# A nanobody against a VCBS repeat-containing protein

An arginine stands out at this site, sitting on one of the target's strands and pairing with an aspartate in the starting nanobody's CDR1. The target is a VCBS repeat-containing protein from the Telluria group, or possibly one domain of it.

Target sequence: MHFPVIGALRIMDKRGEHLLVLTRNADLSPSRPKSPRIEHIDLVAYYYDRREGGWTTTWTIRDSVDCPGLDAAADFFTAAVSFTDLNGDGRAEVTVPYRLFCGGGIEPSTVKVILRDGATKLAIRGESTVRLPGEEPFGGEHRYDKALLQPANATFKRHLDQIWLKVSVDTRR

Starting nanobody: QVQLVESGGGLVQAGGSLRLSCAASGSTFDLNFQGWYRQAPGKQRELVAAIRSNGKTTYADSVKGRFTLSRDNAKNTVYLQMNSLKPEDTAVYYCNVQSDHYYWGQGTQVTVSS

A model of the two together, with the target as the first chain:
């Protein structure tokens, strides 16, 4: 099943042509007569290799938020999606940052920064840092997938840390 | 995956007390948030009380001074002590646990009669 497309990136590396397709599907609930509430959102990123005669799915990133009785939000940080060759092997690593939110107020969002290098998946996972006028920031706790802490992955970790800094601060006016 | 078991709801007269518990099991390490929401018929869910990983607690204004949240880290269980209950506290109370995903309990009914 193919959810609504909200972004697409065409990528070339030494292994050929690839396509990253970002999708988002929101399920409306009639909890208010004129302003239905979104109580569930699916995010799916599809990564395709160009093959003879078409596109073959290589991997997906799937996530969702279930938020009954409250307001759901979920988005990819499309401008912070990156395409790199950090280990020099000619195959692109693809970094996909996104957020999920379920709450009734100013709670932090869940934030994930996912790197895919073929079958390898490495992530930073945590909360946004919320900044409000006149208050100390709160939230911002995060953790690393265990493999990301290995010395062999230090370059990947530095890249993901930079992306995390770009996307994890939620300044509210 | 996280599984939640809620208990402690029931029928009580105004001015009475109840103690809710929510035990989290499964992949429960690194929980960011544990707490309680409630939903009365025809209304949105609202936050009642929560504790974050740094120990900070938050209470809705309508329950401050009457409700107390506590946590047993060894059991990954939060407790909501509800004192001086009022009819307007009548609702289904839902445990909510957050880590890298949002988890909800099935709800436990609290009914406060006048």
């Amino acid at each position: 099943m193919h959810f609504p497309v909200i972004g697409a990136l065409r990528i070339m590396d030494k292994r050929g042509e690839h396509l990253l397709v970002l999708t988002r599907n929101a399920d409306l609930s009639p909890s208010r007569p004129k302003s239905p509430r979104i109580e569930h959102i699916d995010l799916v990123a599809y990564y395709y290799d160009r093959r003879e005669g078409g596109w073959t799915t290589t991997w997906t990133i799937r996530d969702s938020v279930d938020c009954p009785g409250l307001d759901a939000a979920a988005d990819f940080f499309t401008a912070a999606v990156s395409f790199t060759d950090l280990n020099g092997d000619g195959r692109a690593e693809v970094t996909v940052p996104y957020r999920l939110f379920c709450g009734g107020g100013i709670e932090p969002s869940t934030v994930k920064v996912i790197l895919r290098d073929g079958a390898t998946k490495l992530a930073i996972r945590g909360e946004s840092t919320v900044r409000l006028p006149g208050e100390e920031p709160f939230g911002g706790e995060h953790r690393y997938d265990k493999a990301l802490l290995q010395p062999a992955n230090a370059t990947f970790k530095r890249h993901l840390d930079q992306i995390w800094l770009k996307v994890s601060v939620d300044t509210r006016r | 995956q996280v599984q939640l078991v809620e208990s402690g709801g029931g029928l009580v007269q105004a001015g009475g007390s109840l103690r809710l518990s929510c035990a989290a099991s499964g992949s429960t390490f690194d929980l960011n948030f544990q707490g309680w929401y409630r939903q009365a018929p025809g209304k949105q869910r609202e936050l009642v009380a929560a504790i974050r990983s740094n120990g900070k607690t938050t209470y809705a204004d309508s329950v401050k001074g009457r409700f107390t949240l506590s946590r047993d880290n060894a059991k990954n269980t939060v407790y909501l002590q509800m004192n001086s209950l009022k009819p307007e506290d009548t609702a289904v109370y839902y445990c909510n646990v957050q880590s890298d995903h949002y988890y909800w309990g099935q709800g436990t009914q609290v009914t406060v009669s006048s």

Structures and outcomes alike are computed, not measured, with each mutation's effect inferred from a modelled complex. Numbering is sequential along each chain and follows no antibody scheme. All mutations are in the binder. Each design is built on and compared with the reference, the best design up to that point, and its mutations carry forward only if it becomes the new reference.

## The CDR loops across the site

The first design is D30E/Y102N. In CDR1, Asp30 forms a salt bridge with target Arg143. In CDR3, Tyr102 lies against target Val65, Leu100, Phe101, Cys102 and Thr110, hydrogen bonding to Thr110 and the Leu100 backbone. Carrying this pair, the nanobody is predicted to be a far weaker binder than the reference. No reliable pose emerges, so new contacts cannot be read and neither mutation can be singled out.

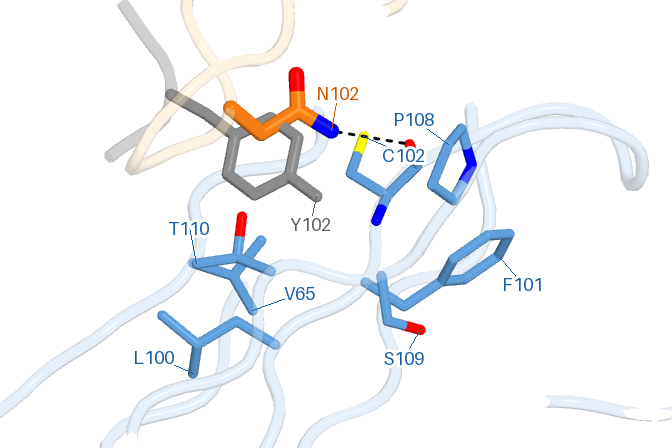
Y102N beside target Val65, Leu100, Phe101, Cys102 and Thr110, with the old side chain gray, the new one orange and target residues blue. Dashes in these pictures mark polar contacts in a single prediction; some don't hold up in repeat predictions, and the text doesn't count them.

R52V/D100E changes CDR2's Arg52, which touches target Pro108 and pairs with Glu127, and CDR3's Asp100, whose backbone hydrogen bonds to target Lys112. Predicted affinity following these mutations turns out lower. Val52 meets target Phe138, and Glu100 forms salt bridges with target Arg125 and Arg143. The binder's Asp30 loses its own bridge to Arg143, so the new charge pairs may merely displace older ones.

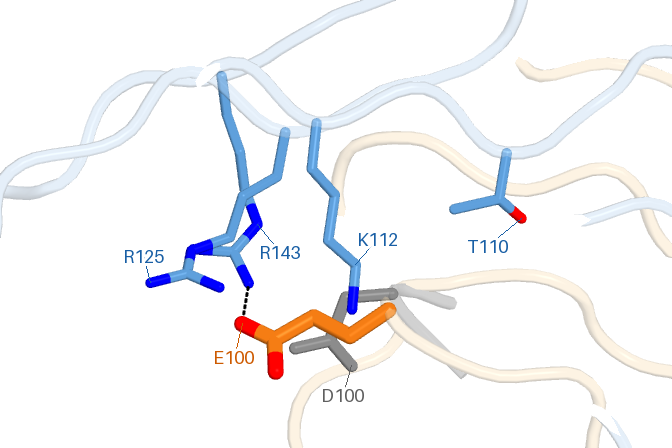
D100E with target Thr110, Lys112, Arg125 and Arg143.

R52S/T58L replaces the same arginine, along with CDR2's Thr58, which has no steady target contact. Scoring against the target places this design above the reference in predicted affinity, and it becomes the new reference. Ser52 hydrogen bonds to the backbone of target Gly139, both new side chains touch target Phe138, and the binder's Ser53 takes over contact with target Glu127. A small polar residue and a nearby hydrophobic one plausibly let CDR2 settle against this loop, though their shares are unknown.

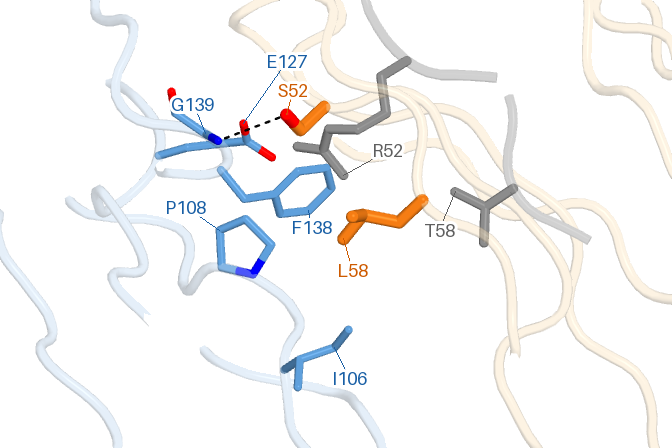
R52S/T58L with target Ile106, Pro108, Glu127, Phe138 and Gly139.

## CDR2 and the flanking loops

L31W/S53R alters CDR1's Leu31, which makes no lasting contact, and Ser53, which hydrogen bonds to target Glu127 and the backbone of Gly140 and Glu141. As a result, computed affinity decreases. Trp31 gains a backbone hydrogen bond to target Arg143, but Arg53 loses the serine's bonds and brings positive charge near that same arginine. The binder's Ser52 and Asn54 also release the target backbone, suggesting that a long side chain disrupts CDR2's fit.

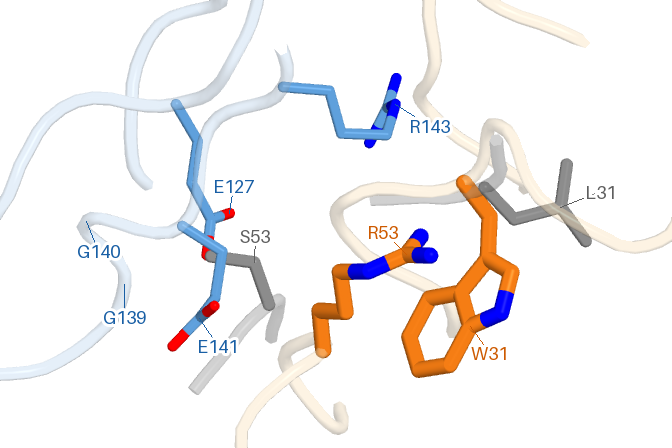
L31W/S53R with target Glu127, Gly139, Gly140, Glu141 and Arg143.

D100M/Y102W replaces Asp100, with its backbone bond to target Lys112, and Tyr102, on the patch around target Val65. With these mutations, the modelled affinity falls. Met100 keeps the backbone bond and touches target Arg125, while Trp102 covers the same patch without the tyrosine's hydrogen bonds. The cost could come from those bonds or from removing an acid near basic target residues.

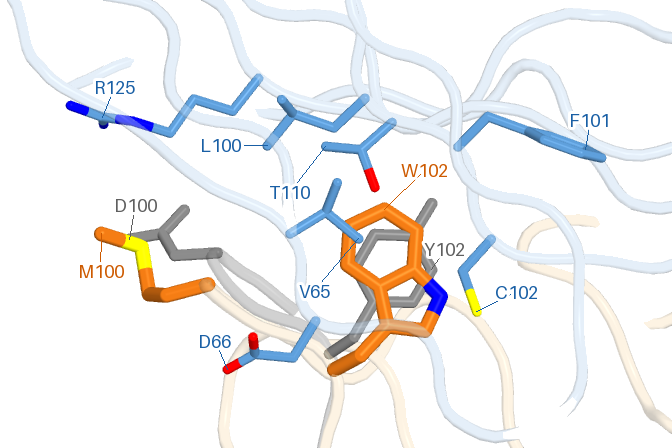
D100M/Y102W with target Val65, Leu100, Phe101, Cys102, Thr110 and Arg125.

In D30F/K56F, the outgoing Asp30 touches target Arg143 and bonds to it through the backbone. CDR2's Lys56 rests on target Phe138 and hydrogen bonds to the Glu136 backbone. Carrying both phenylalanines, the nanobody is expected to bind far more weakly. The rings still touch Arg143 and Phe138, but both hydrogen bonds vanish, as do several from neighboring CDR2 residues. Added hydrophobic surface apparently fails to repay the polar contacts.

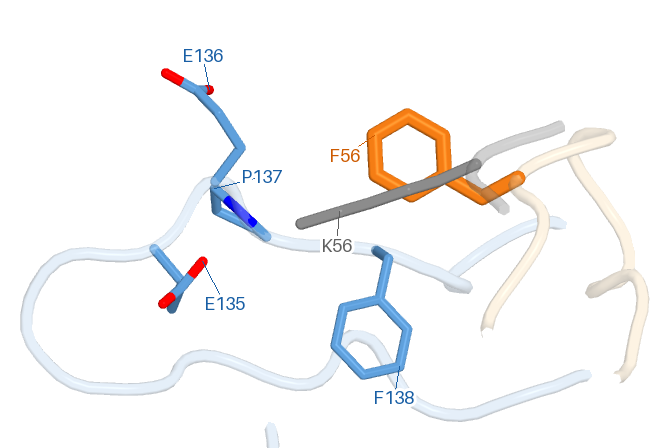
K56F with target Glu135, Glu136, Pro137 and Phe138.

S53T/D100Y revisits Ser53, bonded to target Glu127, Gly140 and Glu141, and Asp100, bonded to target Lys112. Predicted affinity turns out much lower. Thr53 keeps a bond to Glu127 but none to the target backbone, and the binder's Ser52 and Asn54 lose backbone contacts too. Tyr100 keeps its bond and touches target Arg125. Even an extra methyl may crowd position 53, although the lost acid at 100 could also be responsible.

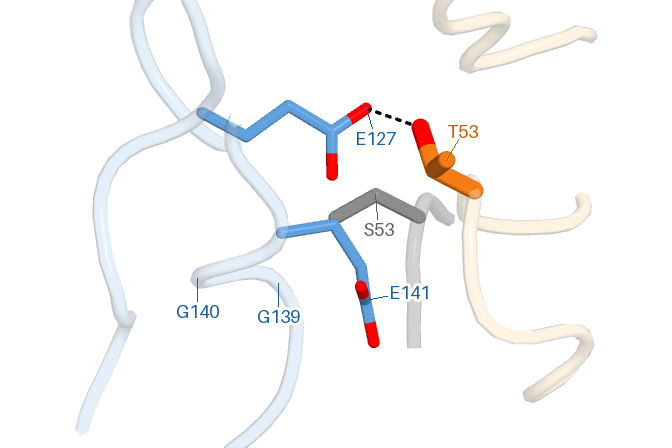
S53T with target Glu127, Gly139, Gly140 and Glu141.

## CDR1 and CDR3 along the charged strands

N32F changes CDR1's Asn32, which touches target Glu127 and hydrogen bonds to Arg143. Scoring puts its predicted affinity above that of the reference, which it replaces. Phe32 spreads across target Arg125, Gly126, Glu127, His142 and Arg143, and as the only mutation it earns the credit. Glycine probably leaves room for a flat ring, while the long charged side chains around it offer their hydrocarbon portions for packing.

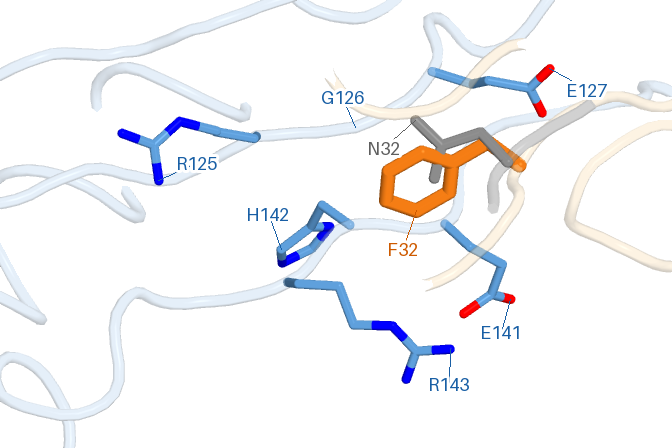
N32F with target Arg125, Gly126, Glu127, Glu141, His142 and Arg143.

F32S/N54L removes that ring from its place over target Gly126. It also replaces CDR2's Asn54, which hydrogen bonds to the backbone of target Pro137 and Gly139. As a result, computed affinity decreases sharply. Ser32 has no steady contact, and Leu54 touches only target Glu141. Serine is presumably too small to cover the surface, and leucine's side chain cannot hydrogen bond.

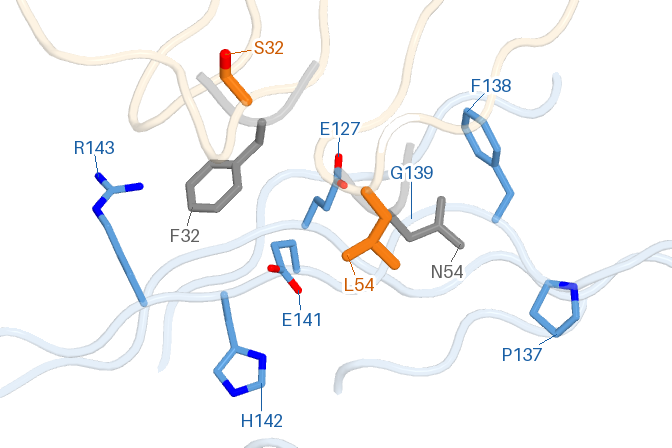
F32S/N54L with target Glu127, Pro137, Phe138, Gly139, Glu141, His142 and Arg143.

D100E/Y102W again changes Asp100, held to target Lys112, and Tyr102, which hydrogen bonds to target Leu100 and Thr110. With this pair, predicted affinity falls. Glu100 adds salt bridges to target Lys112 and Arg125, while Trp102 again packs without hydrogen bonds. Keeping the negative charge does not rescue a tryptophan design, which hints that the larger ring is a poor substitute, though glutamate may carry its own cost.

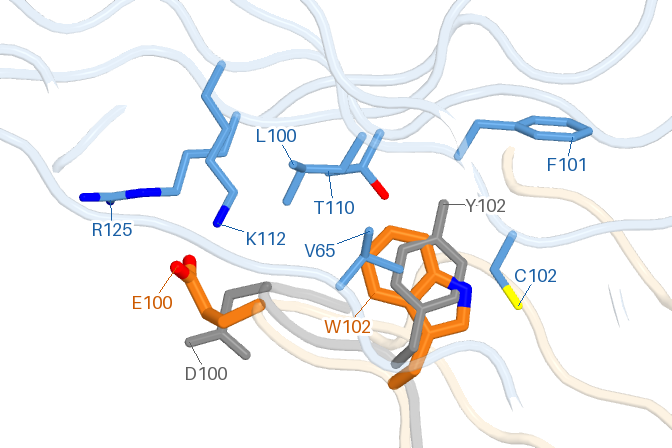
D100E/Y102W with target Val65, Leu100, Phe101, Cys102, Thr110, Lys112 and Arg125.

D100V/Y102H replaces the same residues, one at target Lys112 and the other on the Val65 patch. Carrying these mutations, the nanobody is predicted to be a much weaker binder. Val100 loses steady contact, and His102 only grazes target Val65, Cys102 and Thr110. This stretch of CDR3 seems to loosen, perhaps because a branched, uncharged residue suits the basic surface poorly.

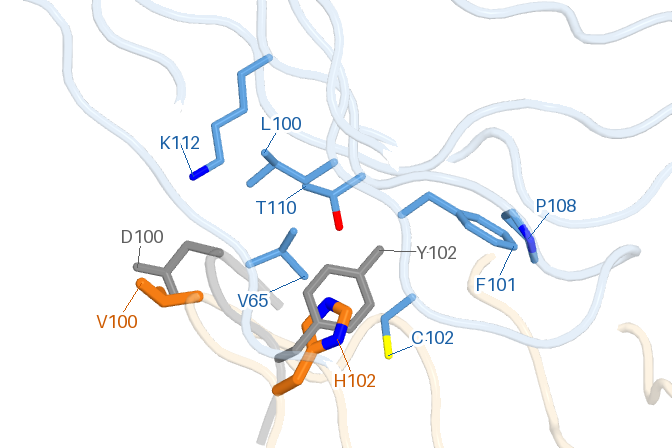
D100V/Y102H with target Val65, Leu100, Phe101, Cys102, Pro108, Thr110 and Lys112.

Q98K/S99D changes two lightly engaged CDR3 residues: Gln98 brushes target Cys102, Pro108 and Thr110, and Ser99 brushes Thr110. Modelled affinity turns out higher, making this the reference. Lys98 packs against target Cys102, and Asp99 forms a salt bridge with target Arg143, while the binder's Asp30 trades its own bridge for a backbone hydrogen bond. Another acid likely suits this basic area, but the two mutations are not tested apart.

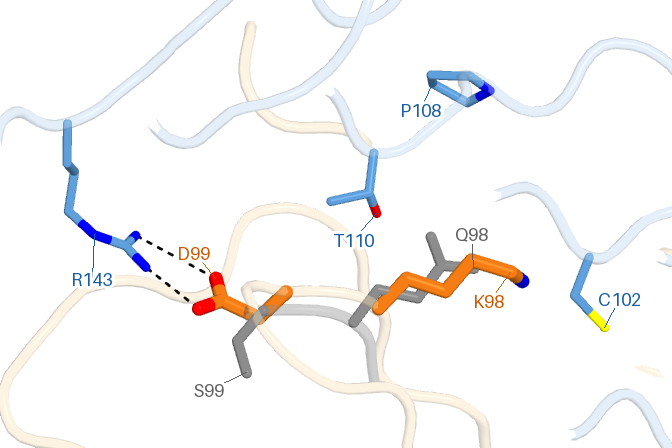
Q98K/S99D with target Cys102, Pro108, Thr110 and Arg143.

## Hydrophobic contacts and the CDR3 tip

F29V shrinks CDR1's Phe29, which lies against target Arg143. Scoring places its predicted affinity below that of the reference. Val29 makes no steady contact, and the binder's Ser52 and Ser53 lose hydrogen bonds to target Gly139 and Glu127. The ring may both cover the arginine and help position the neighboring loop.

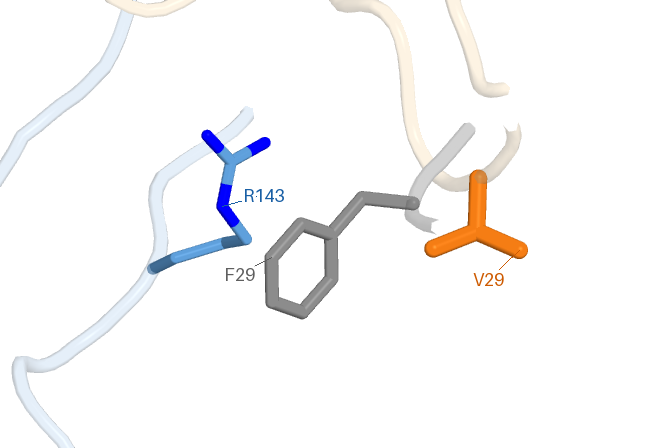
F29V with target Arg143.

F32I/L58Y alters Phe32, spread over target Arg125, Gly126, Glu141, His142 and Arg143, and Leu58, which touches target Ile106 and Phe138. As a result, expected affinity decreases greatly. Tyr58 keeps the leucine's partners, but Ile32 hardly reaches Arg143, and the binder's Phe29 loses that arginine. Position 32 appears to need a broad, flat side chain more than hydrophobicity alone.

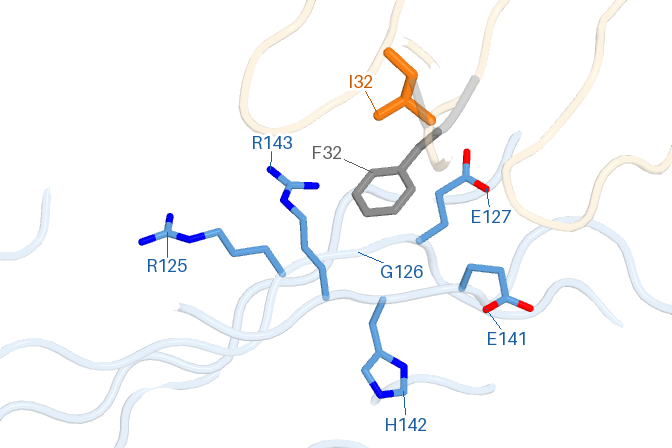
F32I with target Arg125, Gly126, Glu127, Glu141, His142 and Arg143.

L58V/D99P changes Leu58, against target Ile106 and Phe138, and Asp99, paired with target Arg143. With these mutations, predicted affinity falls steeply. Val58 retains both partners, whereas Pro99 has no steady contact and CDR1 loses several contacts with the target's arginines. The missing salt bridge and proline's constrained backbone are likely causes, though a shorter side chain at 58 may contribute.

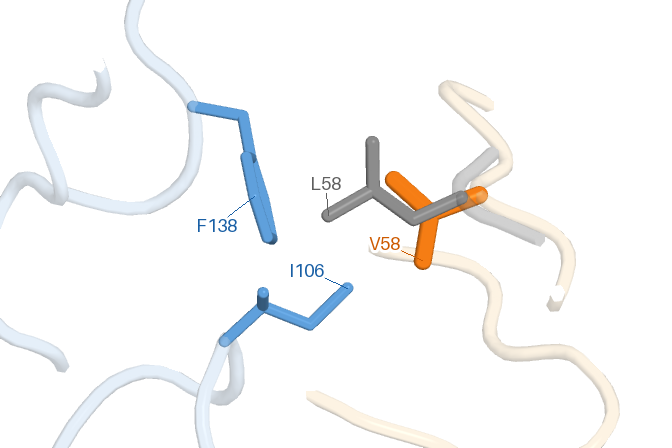
L58V with target Ile106 and Phe138.

L58Y/D100E replaces the same leucine and Asp100, which in this reference forms salt bridges with target Lys112 and Arg125. Carrying the pair, the nanobody is predicted to bind more weakly. Tyr58 still touches target Ile106 and Phe138, while Glu100 keeps the Arg125 bridge and loses the one to Lys112. Aspartate's shorter reach may fit better here. The milder loss than with F32I/L58Y also points to Ile32 as a liability in that design.

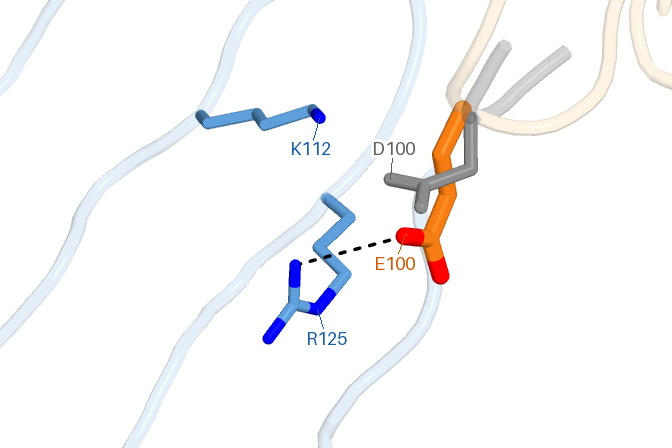
D100E with target Lys112 and Arg125.

Y102H alone changes Tyr102, which now touches target Val65, Cys102 and Thr110 and hydrogen bonds to Thr110 and the Leu100 backbone. Computed affinity turns out about unchanged, and the reference stays. His102 retains only the bond to Thr110, so the tyrosine's packing seems dispensable in this setting. That casts suspicion on valine in D100V/Y102H, although that design starts from an earlier reference.

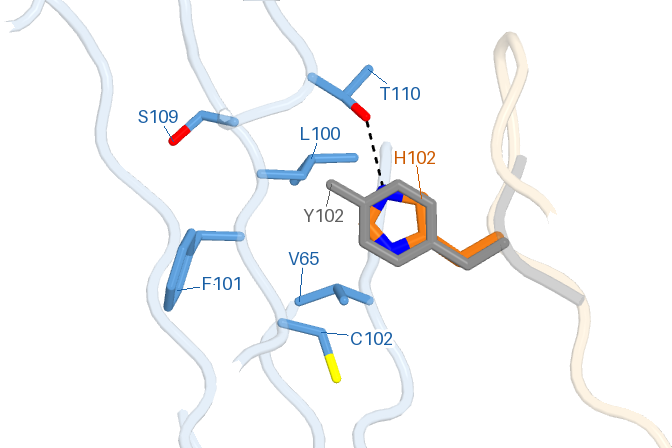
Y102H with target Val65, Leu100, Phe101, Cys102, Ser109 and Thr110.

## What the target wants from a binder

The best design overall carries N32F/R52S/T58L/Q98K/S99D. Its interface is modelled with confidence, and its predicted affinity is far above that of the starting nanobody.

Final sequence: QVQLVESGGGLVQAGGSLRLSCAASGSTFDLFFQGWYRQAPGKQRELVAAISSNGKTLYADSVKGRFTLSRDNAKNTVYLQMNSLKPEDTAVYYCNVKDDHYYWGQGTQVTVSS

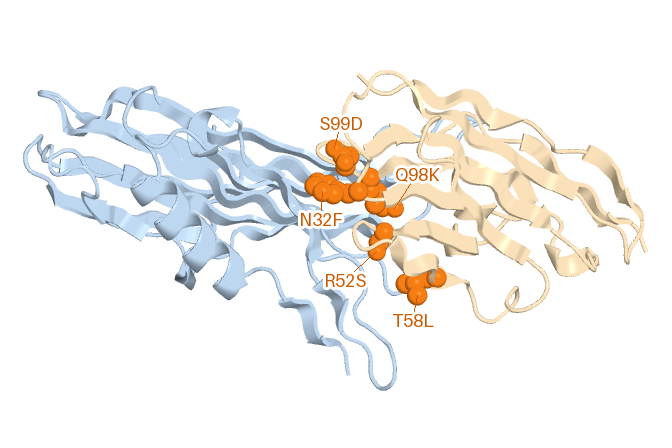
The whole final complex, with the target pale blue, the binder pale orange and side chains that differ from the start as orange spheres.

The predictions favor aromatic rings and short acids against the target's Arg125 and Arg143. Phenylalanine at binder positions 32 and 29 has the clearest support, each from a single mutation. Aspartate at 99 pairs with target Arg143, and aspartate at 100 with target Lys112 and Arg125. Every design that replaces Asp30, Asp99 or Asp100 fares worse, though always alongside another mutation.

In CDR2, the predictions favor small polar residues, Ser52, Ser53 and Asn54, that hydrogen bond to the target backbone from Pro137 to Glu141. The binder's Lys56 and Leu58 flank them on target Phe138. In CDR3, Lys98 rests on target Cys102, and position 102 accepts tyrosine or histidine, both able to bond to target Thr110. Framework residues Tyr37, Arg45 and Trp104 cover the area around target Leu70 but remain untested.

The models argue against small or branched side chains at 29 and 32 and, less directly, against extra bulk at 53, proline at 99 and tryptophan at 102. A new salt bridge or hydrophobic contact is no assurance of higher predicted affinity, especially when CDR2 loses its hold on the target backbone.